# Stepwise mutation of a minibinder against a glycosyl transferase family 28 protein

The target is a glycosyl transferase family 28 C-terminal domain-containing protein from Pseudomonadota.

Target sequence: MIFLTLGTQLPFDRLVQALDDVAKDLNETIYGQIGHGTYKPANFEADALLTPTEFSKRFEEARVIVGHAGIGTILSGIQAQKPLVLMARQAKHGEHRNDHQLATVSQVRKIDGVYIVEGADDLRSVLKSTELNPMQNAASKSRENLVTSLRNEIWEGRYSV

Starting binder sequence: SIIKEEIIEALLKIVQAYQKAVDLVGEYGEEAGLTKKEVEETLDDLDIAQFAVFKALLRVFYN

Here is the predicted structure of the unmutated complex.
């Protein structure tokens, strides 16, 4: 399933509407945390706010996260090791007090598991893909290296008499 | 390495603390005595600081 999050209470009707348009062509379940915007999606269920437990549950269940380009959302994607599809809020659309999310995009756009979208067409293309890479976290990589080291020592039998 | 993981954990906590501060100032800043303009200026300052730490975190995590 696809989980949409806007992070804060700030509206992001442009993203909600873009996903609602794409939802018409998808057979996959979509759920949204959308704050208090004026656009109400017709093709997927949404709530304004979630408890931390509900948020974590939706994040863990999701195949892909669709969200604003906020630092908190990106960190959640790293921790949950999920593909992350981001649209930056822009001041010219009245979505944020400044264009800081465009700067955030420039920092993360080349990271594996991050997909930047600007409208419904590229959003549709990304969401229909079956080959989205998850974001990686440092704990996952460290644990993999540890298991490899232990297997090599056991396999070689160096501690037998 | 354990040292790299400790650095990442520390930087992550700092970014998350900035996020909590942003949320509190945005929700309760006027109740705490800030003008609307002062709330906006405080949020802009916090965003800049959080972004700097976030860049450091990405540098350590992905290199």
């Amino acid at each position: 399933m696809i989980f949409l999050t806007l992070g804060t209470q700030l509206p992001f009707d442009r993203l909600v509407q873009a996903l609602d348009d794409v939802a018409k062509d998808l057979n996959e379940t979509i759920y949204g945390q959308i704050g208090h915007g004026t656009y109400k999606p017709a093709n997927f269920e949404a709530d304004a706010l979630l408890t931390p437990t509900e948020f974590s549950k939706r994040f863990e269940e999701a195949r892909v996260i669709v969200g604003h380009a906020g630092i908190g959302t990106i960190l959640s994607g790293i921790q949950a090791q999920k593909p992350l599809v981001l649209m930056a809020r822009q001041a010219k659309h009245g979505e944020h007090r400044n264009d800081h999310q465009l700067a955030t995009v420039s920092q993360v756009r080349k990271i594996d598991g991050v997909y930047i979208v600007e409208g419904a067409d590229d959003l549709r293309s990304v969401l229909k893909s079956t080959e989205l890479n998850p974001m990686q976290n440092a704990a996952s990589k460290s644990r993999e290296n540890l298991v490899t080291s232990l297997r090599n020592e056991i396999w070689e039998g160096r501690y037998s008499v | 390495s354990i040292i790299k993981e400790e650095i990442i954990e520390a930087l992550l906590k700092i970014v998350q603390a900035y996020q909590k501060a942003v949320d509190l100032v945005g929700e309760y800043g006027e109740e705490a005595g800030l003008t609307k303009k002062e709330v906006e200026e405080t949020l802009d300052d916090l965003d800049i600081a959080q972004f700097a730490v976030f860049k450091a975190l990405l540098r350590v995590f992905y290199n």

All structures and binding effects described here are predicted by computation, and none has been measured.

## Step 1: D47->E + F61->K

On the binder's second helix, D47 forms a salt bridge with target R97 and rests against H100. Binder F61 lies against target I78, N137 and A138.

The pair scores above the starting design and becomes the running best. E47 keeps the salt bridge, K61 keeps the I78 contact, and the pose shifts, bringing binder L12 and Q16 to target Q79 and binder Q19 to target G72. Engaging the first helix may explain the gain, though neither mutation can be credited alone.

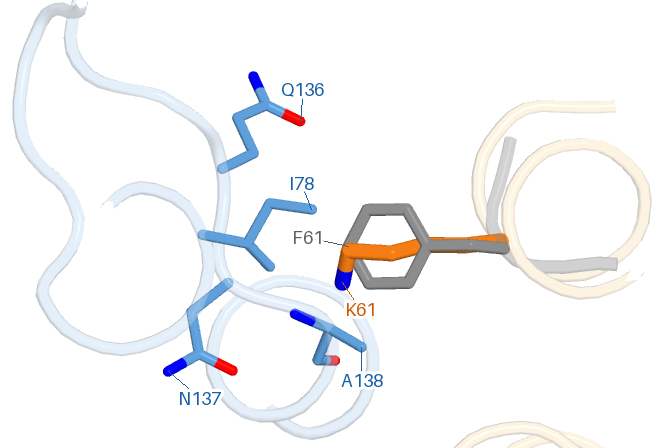
F61->K beside target I78, Q136, N137 and A138, with the old side chain gray, the new one orange and target residues blue. Dashes in these pictures mark polar contacts in a single prediction; the description keeps to bonds found in a majority of the models.

## Step 2: I8->V + G26->K + L58->F

Binder I8 and G26, in the first helix, make no steady contact with the target. L58, in the second, sits against target Q107 and I111.

The calculation strongly disfavors this variant, and it is dropped. No reliable pose emerges. A phenylalanine ring may be too bulky at position 58, or the other mutations may disturb the binder's own fold.

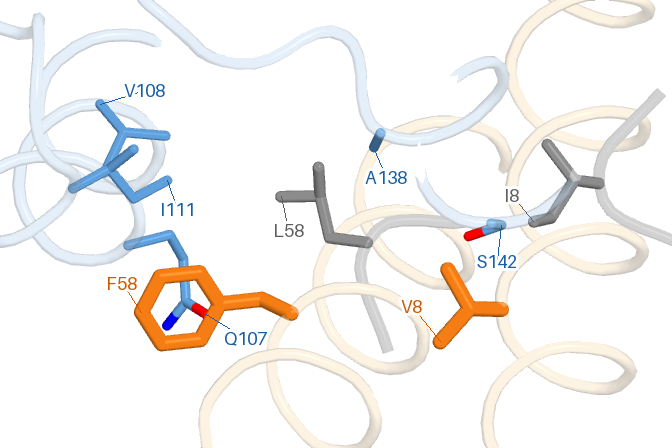
L58->F and I8->V, shown with target Q107, V108, I111, A138 and S142.

## Step 3: E40->L + F51->M + Y62->H

Along the binder's second helix, E40 touches target R97, and F51 covers target H100, A103 and Q107. Binder Y62 meets target I111 and hydrogen-bonds to the backbone of Q136.

The result falls far below the running best, which stays. The binder cannot be placed with confidence. Replacing two large aromatic side chains and removing an acid beside an arginine could each contribute.

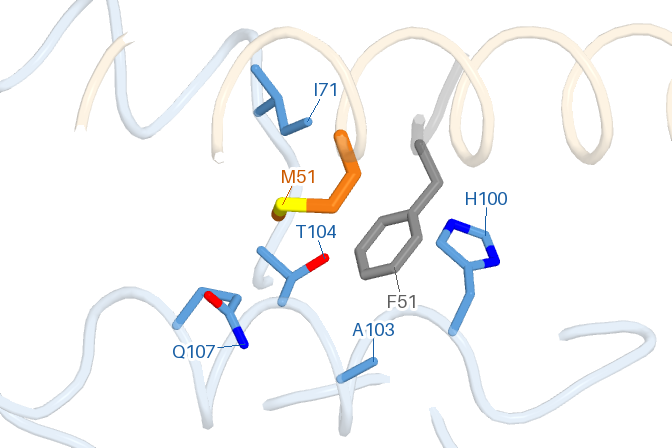
F51->M among target I71, H100, A103, T104 and Q107.

## Step 4: V15->M + F54->S + K55->N

Binder F54 sits in a hydrophobic patch formed by target I71, I74, L75 and V108. Nearby, binder V15 touches target L75, and binder K55 lies along target Q107.

These mutations are predicted to impair binding severely and are discarded. The model settles on no dependable arrangement. The likeliest cause is F54->S, since a small polar serine cannot cover the patch, but it is not tested alone.

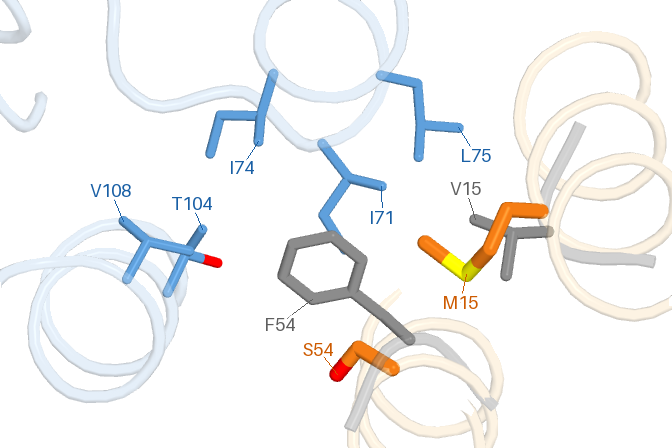
F54->S and V15->M, overlaid on the earlier pose, with target I71, I74, L75, T104 and V108.

## Step 5: D23->N + E40->D + F51->L

Binder D23 has no steady partner, E40 leans on target R97, and the ring of binder F51 spans target H100, A103 and Q107.

The variant scores about level with the running best and is not adopted. N23 remains free, D40 still reaches R97, and L51 contacts target I71 and H100, while binder Q16 loses its hydrogen bond to target Q79. Position 51 apparently does not require an aromatic ring.

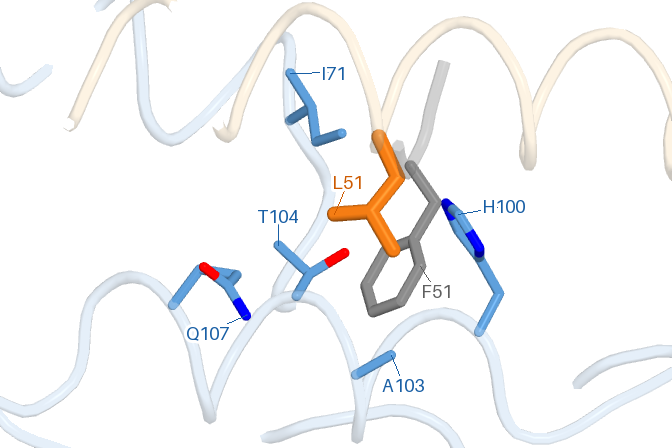
F51->L with target I71, H100, A103, T104 and Q107.

## Step 6: L12->I + Q19->N + D44->S

In the binder's first helix, L12 touches target L75 and Q79, and Q19 lies over target G72. Binder D44 forms a salt bridge with target R97.

The modelled interface deteriorates, so the running best stands. I12 retains only L75, the shorter N19 hardly reaches G72, and S44 has no steady contact. Binder E40 and L43 also leave R97. Loosening the hold on this arginine plausibly accounts for part of the loss.

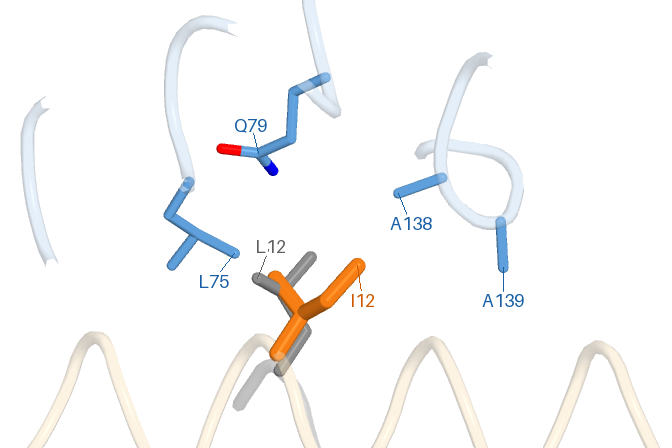
L12->I near target L75, Q79, A138 and A139, with the old binder superimposed on the new pose.

## Step 7: L57->Y

Binder L57, toward the end of the second helix, only grazes target L75.

Tyrosine here is predicted to improve binding and is carried forward. Y57 rests against L75, probably because its larger ring reaches surface that leucine leaves uncovered. Binder K61 also gains hydrogen bonds to the target backbone at N137 and S140, while binder L12 and Q16 release target Q79. Since this mutation comes alone, the gain belongs to it.

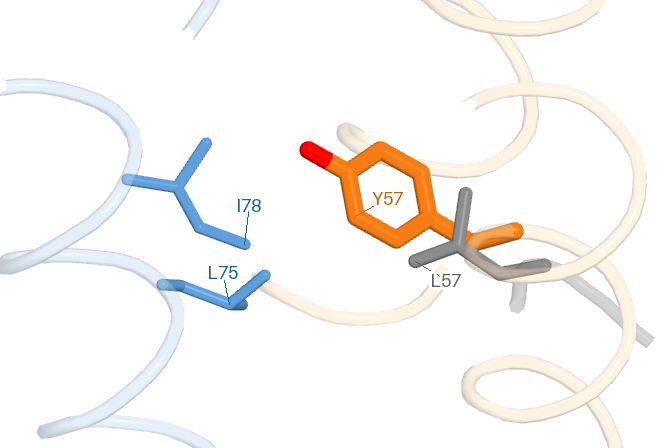
L57->Y beside target L75 and I78.

## Step 8: V22->I + E40->D

Binder V22 brushes target Q9, and binder E40 lies against target R97. Both mutations preserve the side chain's chemistry while changing its size by one carbon.

The calculation shows no clear preference, and the running best is kept. I22 has no steady contact and D40 stays on R97. As in step 5, the length of the acid at position 40 seems to matter little.

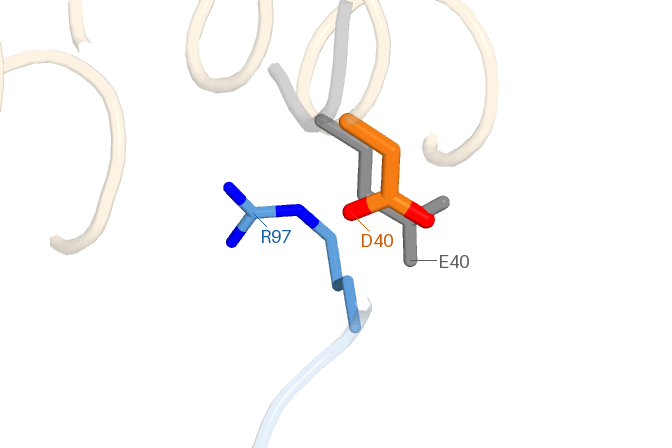
E40->D next to target R97.

## Step 9: V22->T + E47->T + K55->S

Binder V22 lies just within reach of target Q9. In the binder's second helix, E47 pairs with target R97 and K55 rests on target Q107.

This combination scores below the running best and is set aside. T22 makes no steady contact, S55 hydrogen-bonds to Q107, and T47 touches target H100 but forms no salt bridge. The new hydrogen bond probably cannot make up for the lost charge pair.

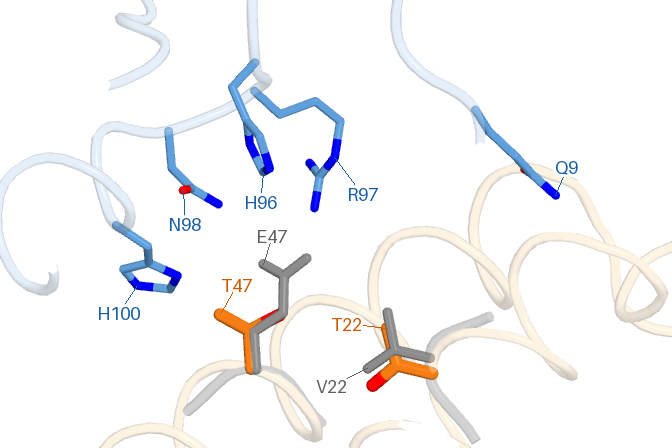
E47->T and V22->T, shown with target Q9, H96, R97, N98 and H100.

## Step 10: K4->D + V15->F + L43->D

Near the binder's N-terminus, K4 hydrogen-bonds to the backbone of target S140 and touches E144. Binder V15 and L43 contact target L75 and R97, respectively.

The modelled interface deteriorates sharply, and none of the mutations is kept. Yet D4 forms a salt bridge with target R143, D43 forms one with R97, and F15 reaches target I71 as well as L75. Binder E47, however, loses its own bridge to R97, which suggests that an added acid can compete with an existing one. New salt bridges do not guarantee a better design.

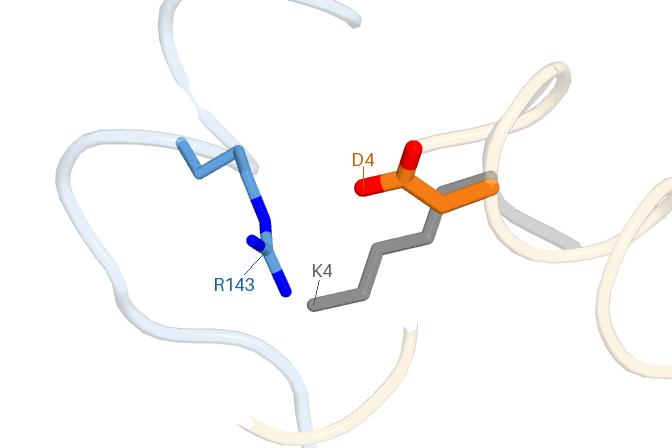
K4->D and target R143, with the old binder superimposed on the new pose.

## Step 11: E47->N + K61->Y

Binder E47 is paired with target R97, while binder K61 hydrogen-bonds with target N137 and, backbone to backbone, with S140.

The variant is strongly disfavored and goes no further. In a shifted pose, N47 only skims target H100, and Y61 lies on target I78 and Q136. Losing the charge at position 47 again looks costly, although the missing hydrogen bonds at 61 may matter too.

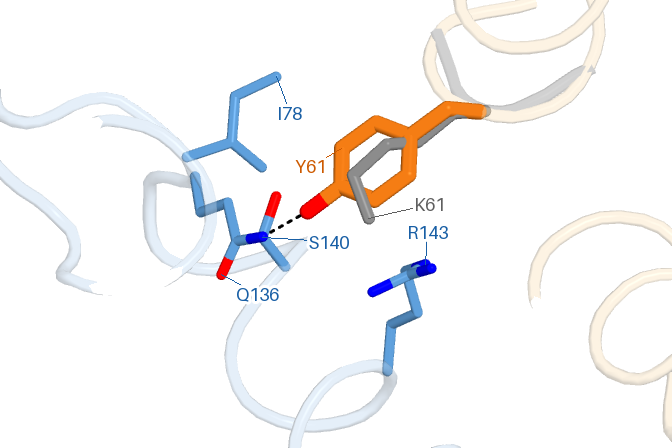
K61->Y with target I78, Q136, S140 and R143, the old binder overlaid on the new pose.

## Step 12: K4->R + Y28->S

Binder K4 contacts target E144 and the backbone of S140. Y28, farther along the same binder helix, has no steady target partner.

Predicted binding is essentially unchanged, so the running best remains. R4 preserves the positive charge and the hydrogen bond to S140, and S28 stays off the target, which may be why both are tolerated. A new hydrogen bond from binder E27 to target T8 brings no evident benefit.

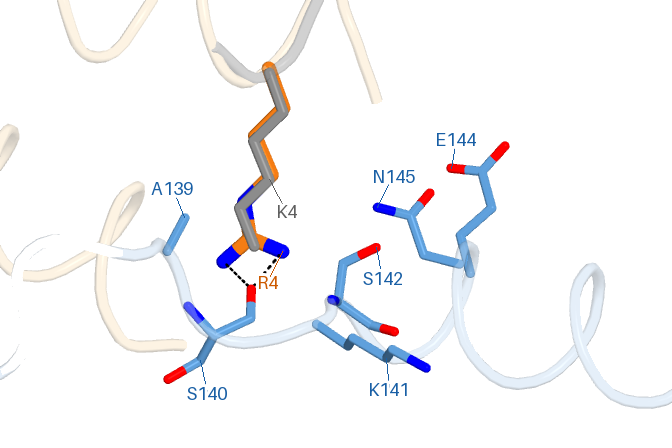
K4->R alongside target A139, S140, K141, S142, E144 and N145.

## Step 13: L12->A + V22->I + F51->L

Binder L12 rests on target L75, binder V22 grazes target Q9, and binder F51 covers target H100, A103 and Q107.

The calculation favors this set, and it becomes the running best. A12 still touches L75, I22 remains marginal, and L51 settles against target I71 and H100. Binder Q16 now meets L75 and regains its hydrogen bond to target Q79, perhaps because alanine leaves it room. V22->I and F51->L each appear earlier in neutral variants, which points toward L12->A or a joint effect without proving either.

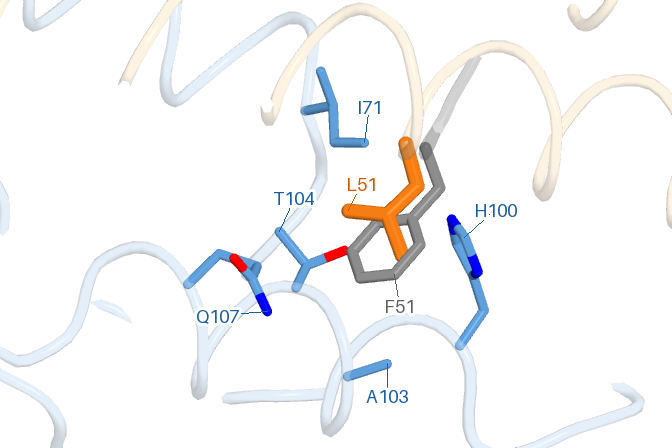
F51->L amid target I71, H100, A103, T104 and Q107.

## Step 14: Q19->I + I22->H + Q50->I

Binder Q19 lies over target G72 and hydrogen-bonds to its backbone. Binder I22 scarcely meets target Q9, and binder Q50 sits against target I71.

The design scores far below the running best and is dropped. It yields no trustworthy pose. Glycine leaves the target backbone accessible, and an isoleucine side chain cannot hydrogen-bond to it as glutamine does, so Q19->I is one plausible cause.

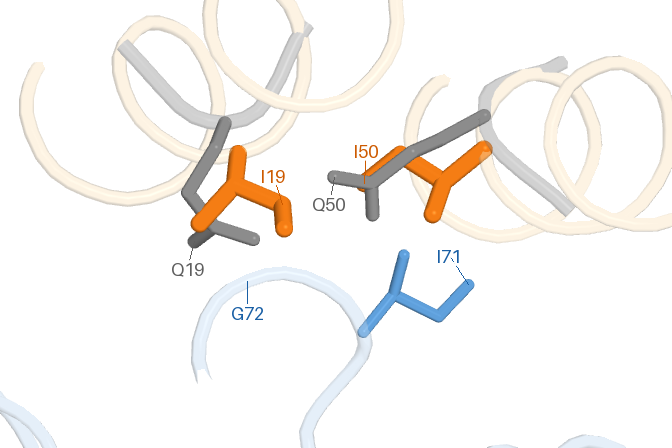
Q19->I and Q50->I, overlaid on the earlier pose, with target I71 and G72.

## Step 15: A12->F + Q19->H + Y62->V

Binder A12 touches target L75, and binder Q19 bonds to the backbone of target G72. Near the binder's C-terminus, Y62 covers target I111.

A large loss of binding is predicted, leaving the running best in place. The pose shifts: F12 spreads over target L75 and Q79, and binder Q16 loses both. H19 touches G72 without the hydrogen bond, and V62 hardly reaches I111. Crowding of Q16 by a bulky residue at 12 would fit step 13, though the other losses may contribute.

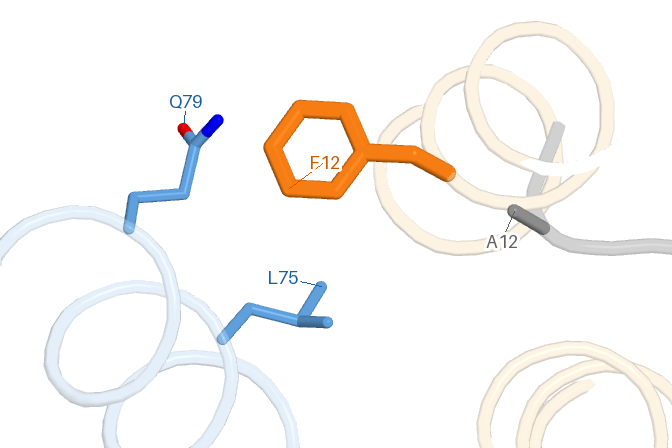
A12->F beside target L75 and Q79.

## Step 16: D23->A + E47->V

Binder D23 now has a backbone hydrogen bond with target Q9. Binder E47 forms its salt bridge with target R97 and hydrogen bonds with N98 and H100.

The calculation disfavors the pair, and it is not retained. The binder shifts, A23 loses Q9, and V47 keeps only a nonpolar contact with H100. Valine, threonine and asparagine at 47 all accompany poorer outcomes, suggesting that the charge matters, although each comes with other mutations.

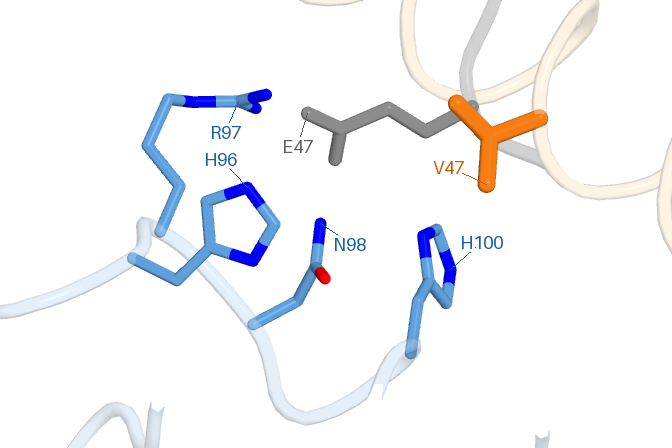
E47->V with target H96, R97, N98 and H100.

## Step 17: I22->T + F54->Y + Y57->V

Binder I22 lightly touches target Q9. Binder F54 nestles among target I71, I74 and V108, and binder Y57 covers target L75 and I78.

This variant scores far below the running best and is discarded. Its position on the target is uncertain. Tyrosine at 54 may push a hydroxyl into a nonpolar site, while valine at 57 probably gives up the reach gained in step 7.

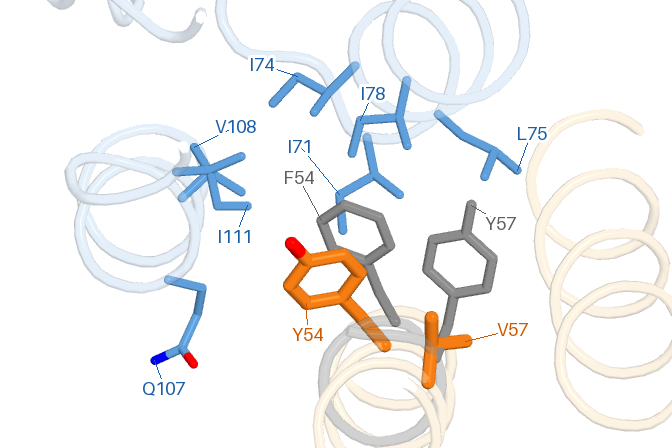
F54->Y and Y57->V, overlaid on the earlier pose, with target I71, I74, L75, I78 and V108.

## The final design

The best design overall comes from step 13 and carries L12->A + V22->I + D47->E + F51->L + L57->Y + F61->K. It scores far above the start, and its interface is predicted with confidence.

Final binder sequence: SIIKEEIIEALAKIVQAYQKAIDLVGEYGEEAGLTKKEVEETLDDLEIAQLAVFKAYLRVKYN

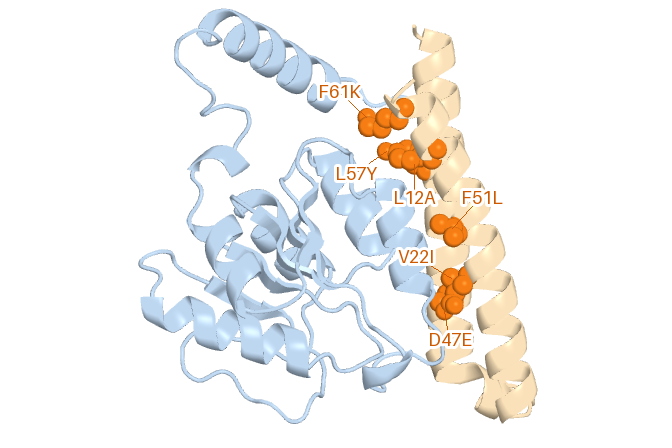
The whole final complex, with the target pale blue, the binder pale orange and side chains that differ from the start as orange spheres.

## What this target wants from a binder

The predictions favor a second helix that covers the target's hydrophobic surface. Binder F54 sits on target I71, I74 and V108, and binder Y57, the only individually isolated gain, lies on target L75 and I78. Binder L51, L58 and Y62 extend this face toward target H100, Q107 and I111.

Around target R97, the calculation prefers acids at binder positions 44 and 47, with leucine at 43 and either acid at 40. On the binder's first helix, it favors a small residue at 12, valine at 15, and glutamines at 16 and 19 that hydrogen-bond to target Q79 and the G72 backbone.

Most evidence on what to avoid comes from combined mutations. Designs score lower when they neutralize binder position 44 or 47, add an acid at 43, put a hydroxyl at 54, enlarge 12, 15 or 58, shrink Y62, or replace Q19.